Mutating a minibinder against a chitin-binding protein

The target is a chitin-binding type-1 domain-containing protein from Pleosporineae, or possibly one domain of it: MTCLGSTFGDCCSQYGYCGSSSGHCGTGCQSGFGNCDAPPAPGNICNVEGFANKAEYYASSYNLVDATDVSTCAALCLAEVACNSYLFNPGLQNCAYLMQSLSQGEFIAAAGTNQFFWDRACAEATTA

The starting design is a minibinder of 63 residues: MEGMSPEFREVFEKARKKLERKAKKYKKLKSPSKKARRYIRAYESYKKNPKASISYIFILMKQ

Structure prediction before any mutation:
């Protein structure tokens, strides 16, 4: 049974009702029985210059490595099941991979930082 | 830097000062380890472009 295509909406609430409101599609939405809002939308940020505005984000890093290419960071992130973002600094030639997503880190797009950020999904798209 | 919260700025300044102390100490070494060279490099990069070093400083100093 699914709410997909129902006249009430495509989302199944935590109580089993079909609808299209945030109460049906947000917190508690049952993805097995319908569409849900994509919160947390875990990865729409790919190759964006800026910085994360929370110290906890950077504390969630696995490691900081020398790298000439961001693909090194992406591979390291994919090798860690709990990695949700990675970054590359082309001027410093280093990268990091981190447990928190860019949403969790309160990422701010900003010119001049020479730090480029990716959510994990950016790397998964290239390997699928 | 614009958009940086006061709380984050305070934590960043503490980390930057700690990095500065370590980098100045390590710069005096004849044969610094790989870790010590990373501190020196990070501080020199900060002096050249503070905005570009934010992630590097925080990640390095958490270790």
């Amino acid at each position: 049974m699914t709410c997909l295509g129902s006249t009430f909406g495509d989302c199944c609430s935590q109580y089993g009702y079909c609808g299209s409101s945030s109460g049906h599609c947000g917190t508690g939405c049952q993805s097995g029985f319908g569409n849900c809002d994509a919160p947390p939308a875990p990865g729409n940020i790919c190759n964006v210059e800026g910085f994360a505005n929370k110290a906890e984000y950077y504390a969630s890093s696995y490691n900081l490595v020398d790298a000439t290419d961001v693909s090194t960071c992406a591979a390291l992130c994919l090798a860690e099941v709990a990695c949700n973002s990675y970054l590359f600094n082309p001027g410093l030639q280093n990268c990091a991979y981190l447990m928190q997503s860019l949403s969790q880190g309160e990422f701010i797009a900003a010119a001049g930082t020479n730090q480029f950020f990716w959510d994990r999904a950016c790397a998964e798209a290239t390997t699928a | 830097m614009e958009g940086m919260s006061p709380e984050f700025r305070e934590v960043f300044e503490k980390a930057r000062k700690k990095l500065e102390r370590k980098a100045k100490k390590y710069k005096k070494l004849k044969s610094p380890s790989k870790k010590a060279r990373r501190y020196i490099r990070a501080y020199e990069s900060y002096k050249k472009n503070p905005k570009a070093s934010i992630s590097y400083i925080f990640i390095l100093m958490k270790q």

The site on the target combines a helix bearing A55, Y58 and A59 with the hydrophobic strand residues F51, L64 and L87 and the loop residue L92. Its polar partners include N53, D66, N89, N94 and Q115. The binder meets it with three helices and the adjoining loops. All structures and binding outcomes here are computer predictions, not measurements. Each candidate is made from the current lead, the best design so far, and compared with it.

The first candidate carries A52->S in the binder's third helix, where the alanine backbone hydrogen-bonds to target N89. Predicted affinity is about the same, so the starting design remains the lead. Serine keeps that bond and adds a backbone bond to target Q115, with no evident benefit.

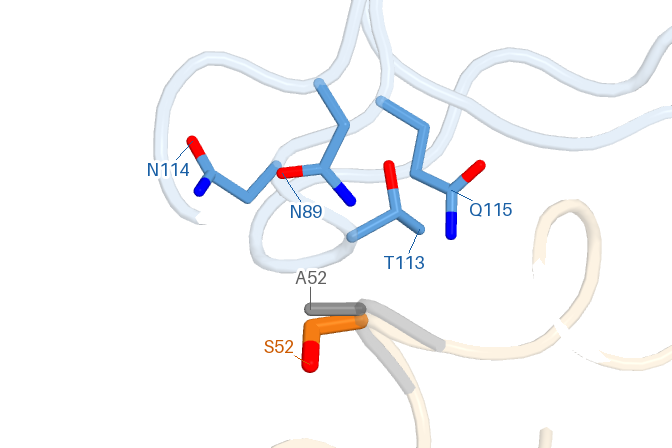
A52->S near target N89 and Q115, with the old side chain gray, the new one orange and target residues blue. Only one of the repeated predictions is pictured each time, with dashes for its possible hydrogen bonds; some don't hold up in repeat predictions, and the text doesn't count them.

Next comes Y56->E, replacing a tyrosine in the same helix that rests against target L64 and L92. Predicted affinity rises, and this becomes the current lead. Glutamate still lies against both leucines but also hydrogen-bonds to target N89 and N94. It probably suits this mixed patch because its carbon stem covers the leucines while its carboxylate accepts bonds from the asparagine amides. Elsewhere, binder S45, N49 and I54 pick up contacts with target L92, G112 and F51, respectively.

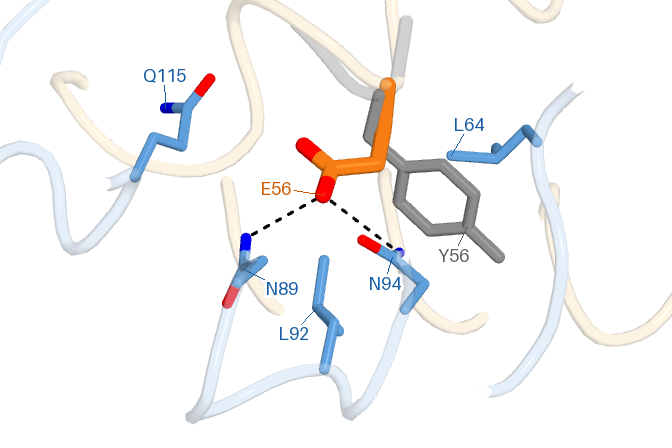
Y56->E among target L64, N89, L92 and N94.

Q63->N shortens the binder's C-terminal residue, which has no lasting contact with the target. Predicted affinity holds level and the mutation is set aside. Asparagine finds no partner either, as might be expected outside the interface.

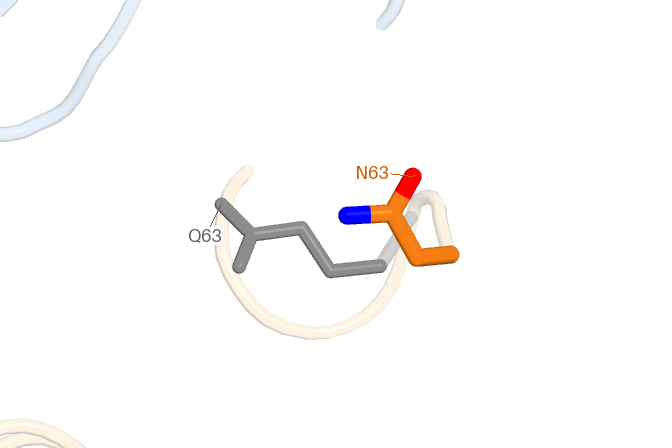
Q63->N, with no target residue near enough to draw.

S53->A removes a hydroxyl from a third-helix residue that only grazes target L92 and Q115. There is no appreciable predicted change, and the lead keeps serine. Alanine still brushes Q115, and the hydroxyl seems to contribute little.

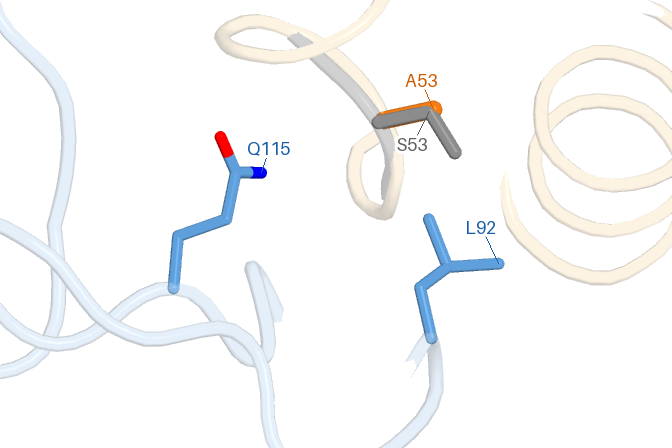
S53->A beside target L92 and Q115.

K51->L alters the loop before the binder's third helix. The lysine lies along target G112 and T113, hydrogen-bonds to the backbone of target A111, and bonds to target Q115 through its own backbone. Modelled affinity scarcely moves, so lysine stays. Leucine loses the A111 bond but preserves the rest, suggesting that the charged tip is dispensable.

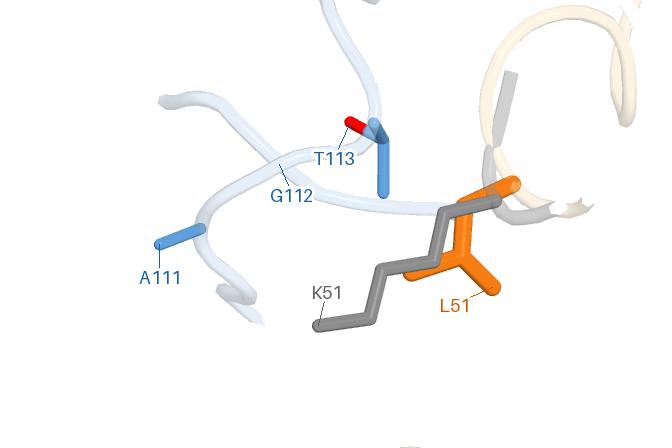
K51->L against target A111, G112 and T113.

The next candidate combines R38->H, S45->L and I59->N. In the binder's second helix, R38 forms a salt bridge with target D66, touches target V65 and bonds to the backbone of target L64, while S45 meets target L92. In the third helix, I59 nestles among target Y58, S61 and L64. Predicted affinity falls sharply, and the candidate is dropped. The binder can no longer be placed reliably, so its new contacts are unknown. Putting a polar amide into the isoleucine's largely hydrophobic niche is a plausible cause, but any of the mutations could contribute.

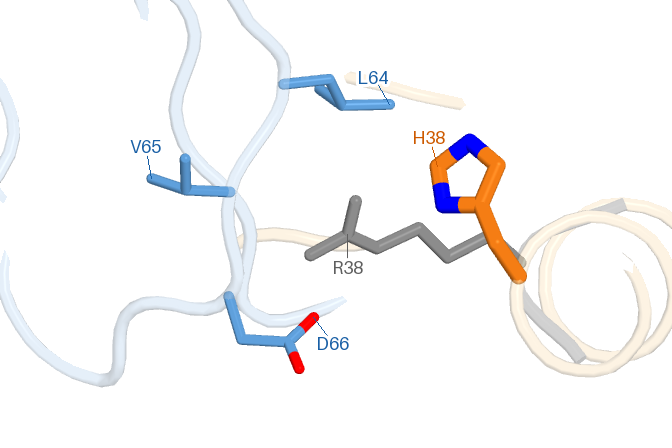
R38->H near target L64, V65 and D66, with the variant overlaid on the earlier design's pose.

G3->M, E56->D and F58->Y are tried together. Binder G3 skims target F51, N53 and I108, binder E56 spans the leucine and asparagine patch, and binder F58 leans on target A55 and Y58. The result is a predicted loss, and none is kept. The new methionine makes only glancing contact and the tyrosine retains the phenylalanine's partners, but aspartate holds just target L92 and N94, giving up L64 and N89. Its shorter reach is the likeliest explanation, although it is not tested alone.

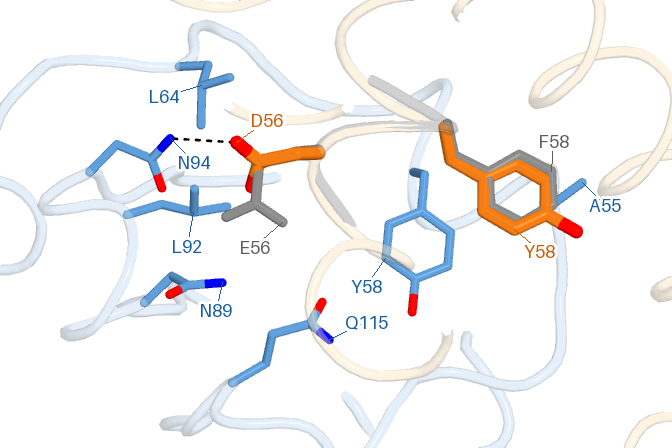
E56->D and F58->Y with target A55, Y58, L64, N89, L92 and N94.

Another candidate brings R38->V, S55->T and E56->S. Besides the arginine paired with target D66 and the glutamate bonded to target N89 and N94, it changes a serine that sits on target Y58 and L87 and hydrogen-bonds to target Q115. The set is expected to reduce affinity and is discarded. Threonine reproduces the serine's contacts, whereas binder V38 loses steady contact and S56 only brushes its neighbors. Both are probably too short for their former partners.

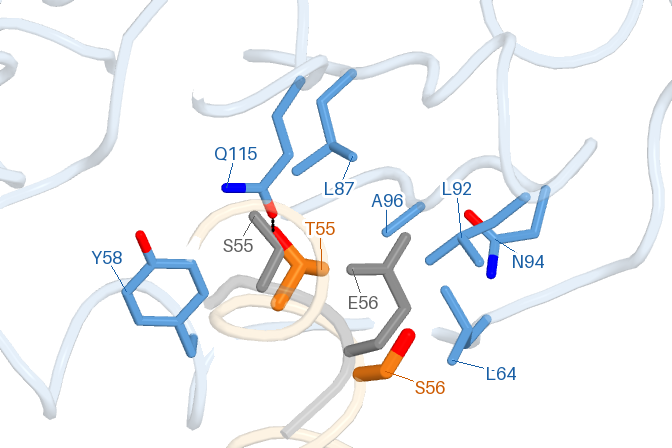
S55->T and E56->S near target Y58, L64, L87, L92, N94 and Q115.

K34->T, N49->L and I54->H change binder residues that, in turn, form a salt bridge with target D66, bond to the backbone of target G112 and press on target F51. Predicted affinity falls, leaving the lead unchanged. None of the replacements keeps the original interaction, and binder R41 and S45 also let go of target L92. The cost may be spread across several of these contacts.

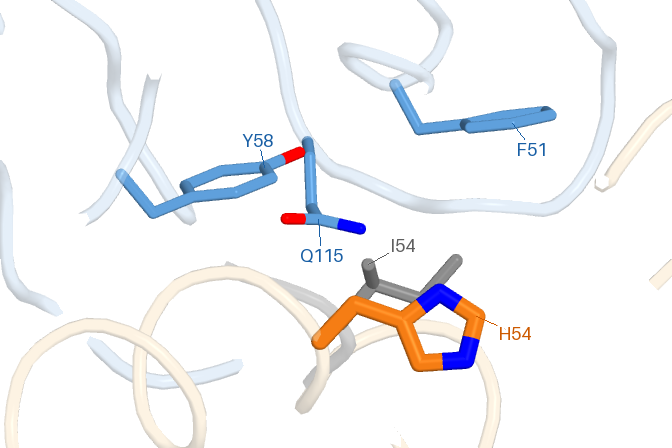
I54->H near target F51, Y58 and Q115.

R38->Y changes only the arginine that engages target L64, V65 and D66. The prediction is essentially neutral, and arginine is retained. Tyrosine lies against V65 and D66 and hydrogen-bonds to both the side chain and backbone of D66, which apparently makes up for the missing salt bridge.

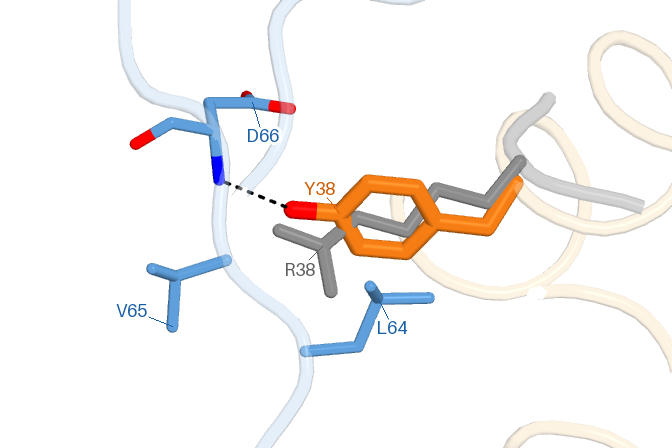
R38->Y beside target L64, V65 and D66.

S5->M, F8->M and I54->K follow as a group. Binder S5 bonds through its backbone to target N53, and I54 touches target F51. F8, in the binder's first helix, is surrounded by target F51, N53, K54, A55 and Y58. A large predicted loss rules the candidate out. No trustworthy bound structure emerges, so the cause is uncertain, but removing a well-enclosed ring and placing a charge beside target F51 could both disrupt hydrophobic packing.

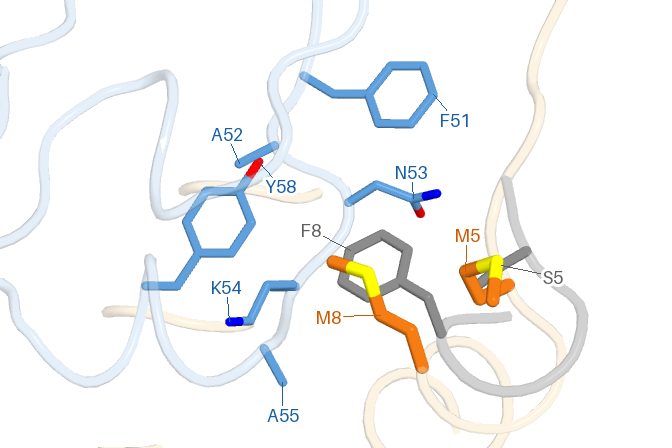
F8->M and S5->M with target F51, N53, K54, A55 and Y58.

F58->M replaces the third-helix ring that rests on target A55 and Y58. This brings a predicted gain, and the candidate becomes the current lead. Methionine has the same partners, while binder V11 now reaches target A55 and binder F8 eases away from target F51. A flexible chain may let the helices settle better than a rigid ring does, though the contacts alone do not explain the gain.

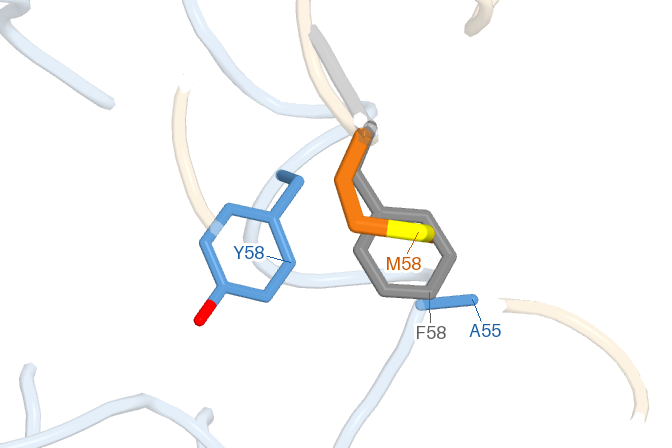
F58->M against target A55 and Y58.

A52->S returns, now with M61->A and K62->L. Binder A52 has its backbone bond to target N89, M61 has no stable target partner, and K62 touches target A59 and hydrogen-bonds to target S61. The combination is expected to enhance affinity, and all three mutations enter the lead. Serine keeps the N89 bond, the new alanine stays out of contact, and leucine lies against target Y58 and A59. Hydrophobic cover for the target helix is a reasonable explanation, especially as A52->S was neutral earlier, but the effects at positions 61 and 62 cannot be separated.

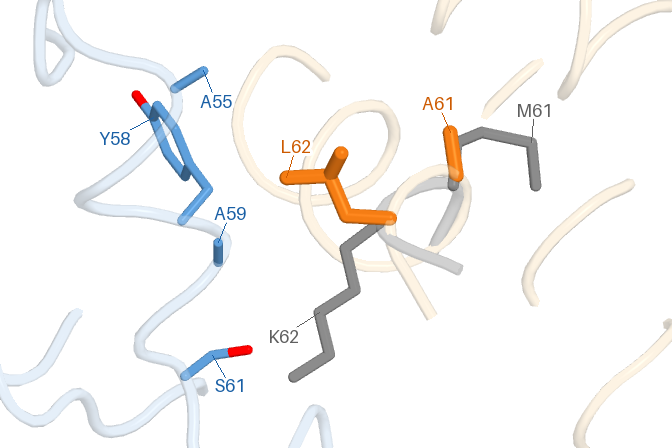
K62->L and M61->A near target A55, Y58, A59 and S61.

I59->K changes an isoleucine that, in this lead, contacts target Y58 and S61. Predicted affinity falls steeply, so isoleucine stays. Lysine hydrogen-bonds to target S61 and the backbone of target Y62 and touches target N63, but it abandons Y58. Binder S52 also loses its bond to target N89, and E56 its contact with target L64. The new hydrogen bonds probably cannot repay the lost packing and the cost of drawing a charge out of water.

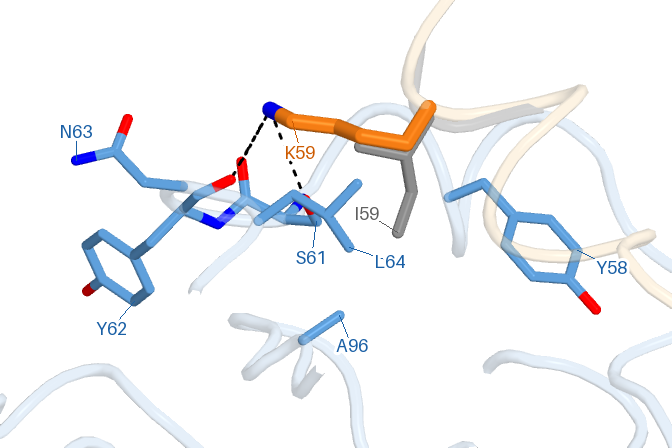
I59->K among target Y58, S61, Y62, N63 and L64.

S55->P replaces the serine that sits on target Y58 and L87 and bonds to target Q115 through both backbone and side chain. Predicted affinity is little changed, and proline is not adopted. It cannot donate hydrogen bonds, but it fits against all three residues. Binder K51 loses its bonds to target A111 and Q115, while binder E56 gains one to Q115 and I54 reaches target Y58, so the changes may roughly cancel.

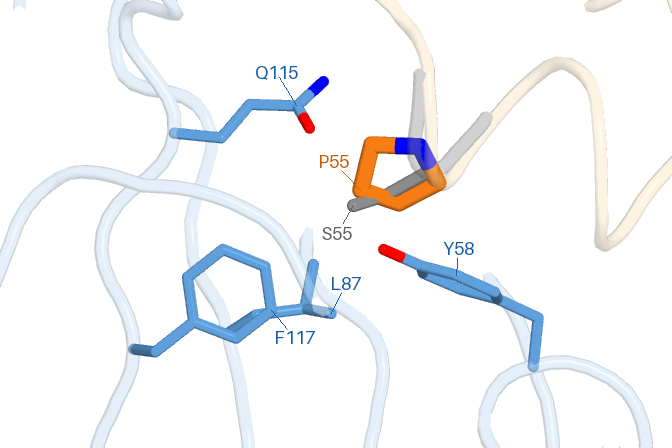
S55->P with target Y58, L87, Q115 and F117.

E2->Q, F8->Y and K51->R are made together. Binder E2 just grazes target F51, F8 occupies its pocket between target F51 and Y58, and K51 follows the target loop from A111 to T113. The predicted loss is large, and the lead stands. Glutamine and arginine keep the old contacts, but tyrosine hydrogen-bonds to the backbone of target A52 and parts from target Y58. This points to the added hydroxyl shifting the ring in a snug pocket, though the other mutations cannot be excluded.

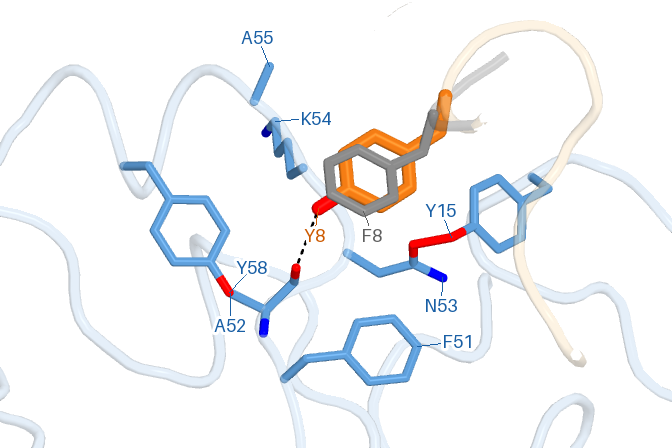
F8->Y near target F51, A52, N53, A55 and Y58, with the old binder overlaid on the new pose.

M4->W, R38->F and E56->T alter the binder methionine on target F51, the arginine at target L64 and D66, and the glutamate across target L64, N89, L92 and N94. Predicted affinity falls, and the mutations are left behind. Tryptophan still meets F51, and phenylalanine covers target L64, V65 and D66 without any polar bond. Threonine bonds to both asparagines but packs only against L92. Losing the polar grip on D66, the glutamate's broader packing, or both may account for the result.

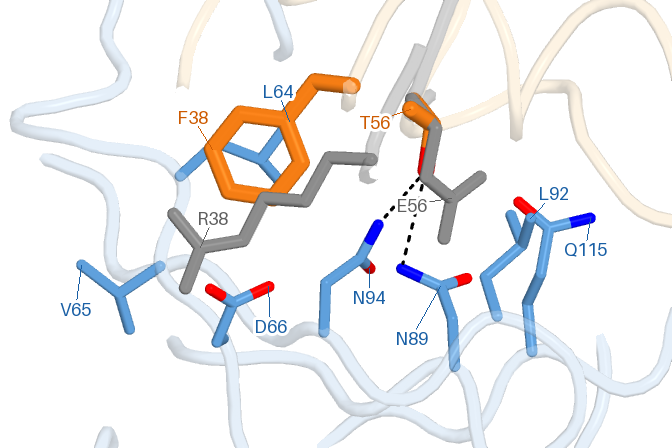
E56->T and R38->F with target L64, V65, D66, N89, L92 and N94.

The best design overall carries A52->S, Y56->E, F58->M, M61->A and K62->L, and shows a large predicted gain over the start: MEGMSPEFREVFEKARKKLERKAKKYKKLKSPSKKARRYIRAYESYKKNPKSSISEIMILALQ

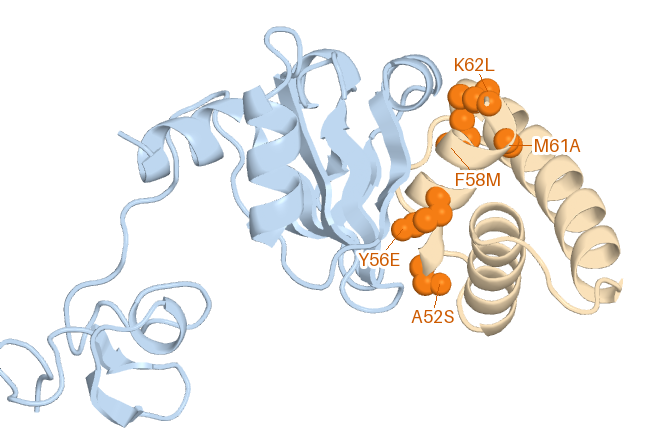
The final complex, with the target pale blue, the binder pale orange and side chains that differ from the start as orange spheres.

For this target, the predictions favor hydrophobic side chains around its F51, A55, Y58 and A59. On the binder, that means phenylalanine at 8, isoleucine at 54 and 59, methionine at 58 and leucine at 62. Single mutations support the choices at 58 and 59, while the others rest on combined changes. At binder position 56 they favor glutamate, which is long enough to lie across target L64 and L92 while bonding to N89 and N94. Position 38 appears to need a long side chain that can bond to target D66, with arginine and tyrosine doing about equally well. A compact serine or proline suits position 55, and positions 51, 52, 53 and 63 tolerate the single changes tried.

The predictions argue against lysine at binder position 59 and, less certainly, against other polar residues at 54 or 59, altering the ring at 8, or shortening the side chains at 38 and 56. New hydrogen bonds come with a predicted gain where hydrophobic packing is preserved, and look like a poor trade where they cost contact with target Y58.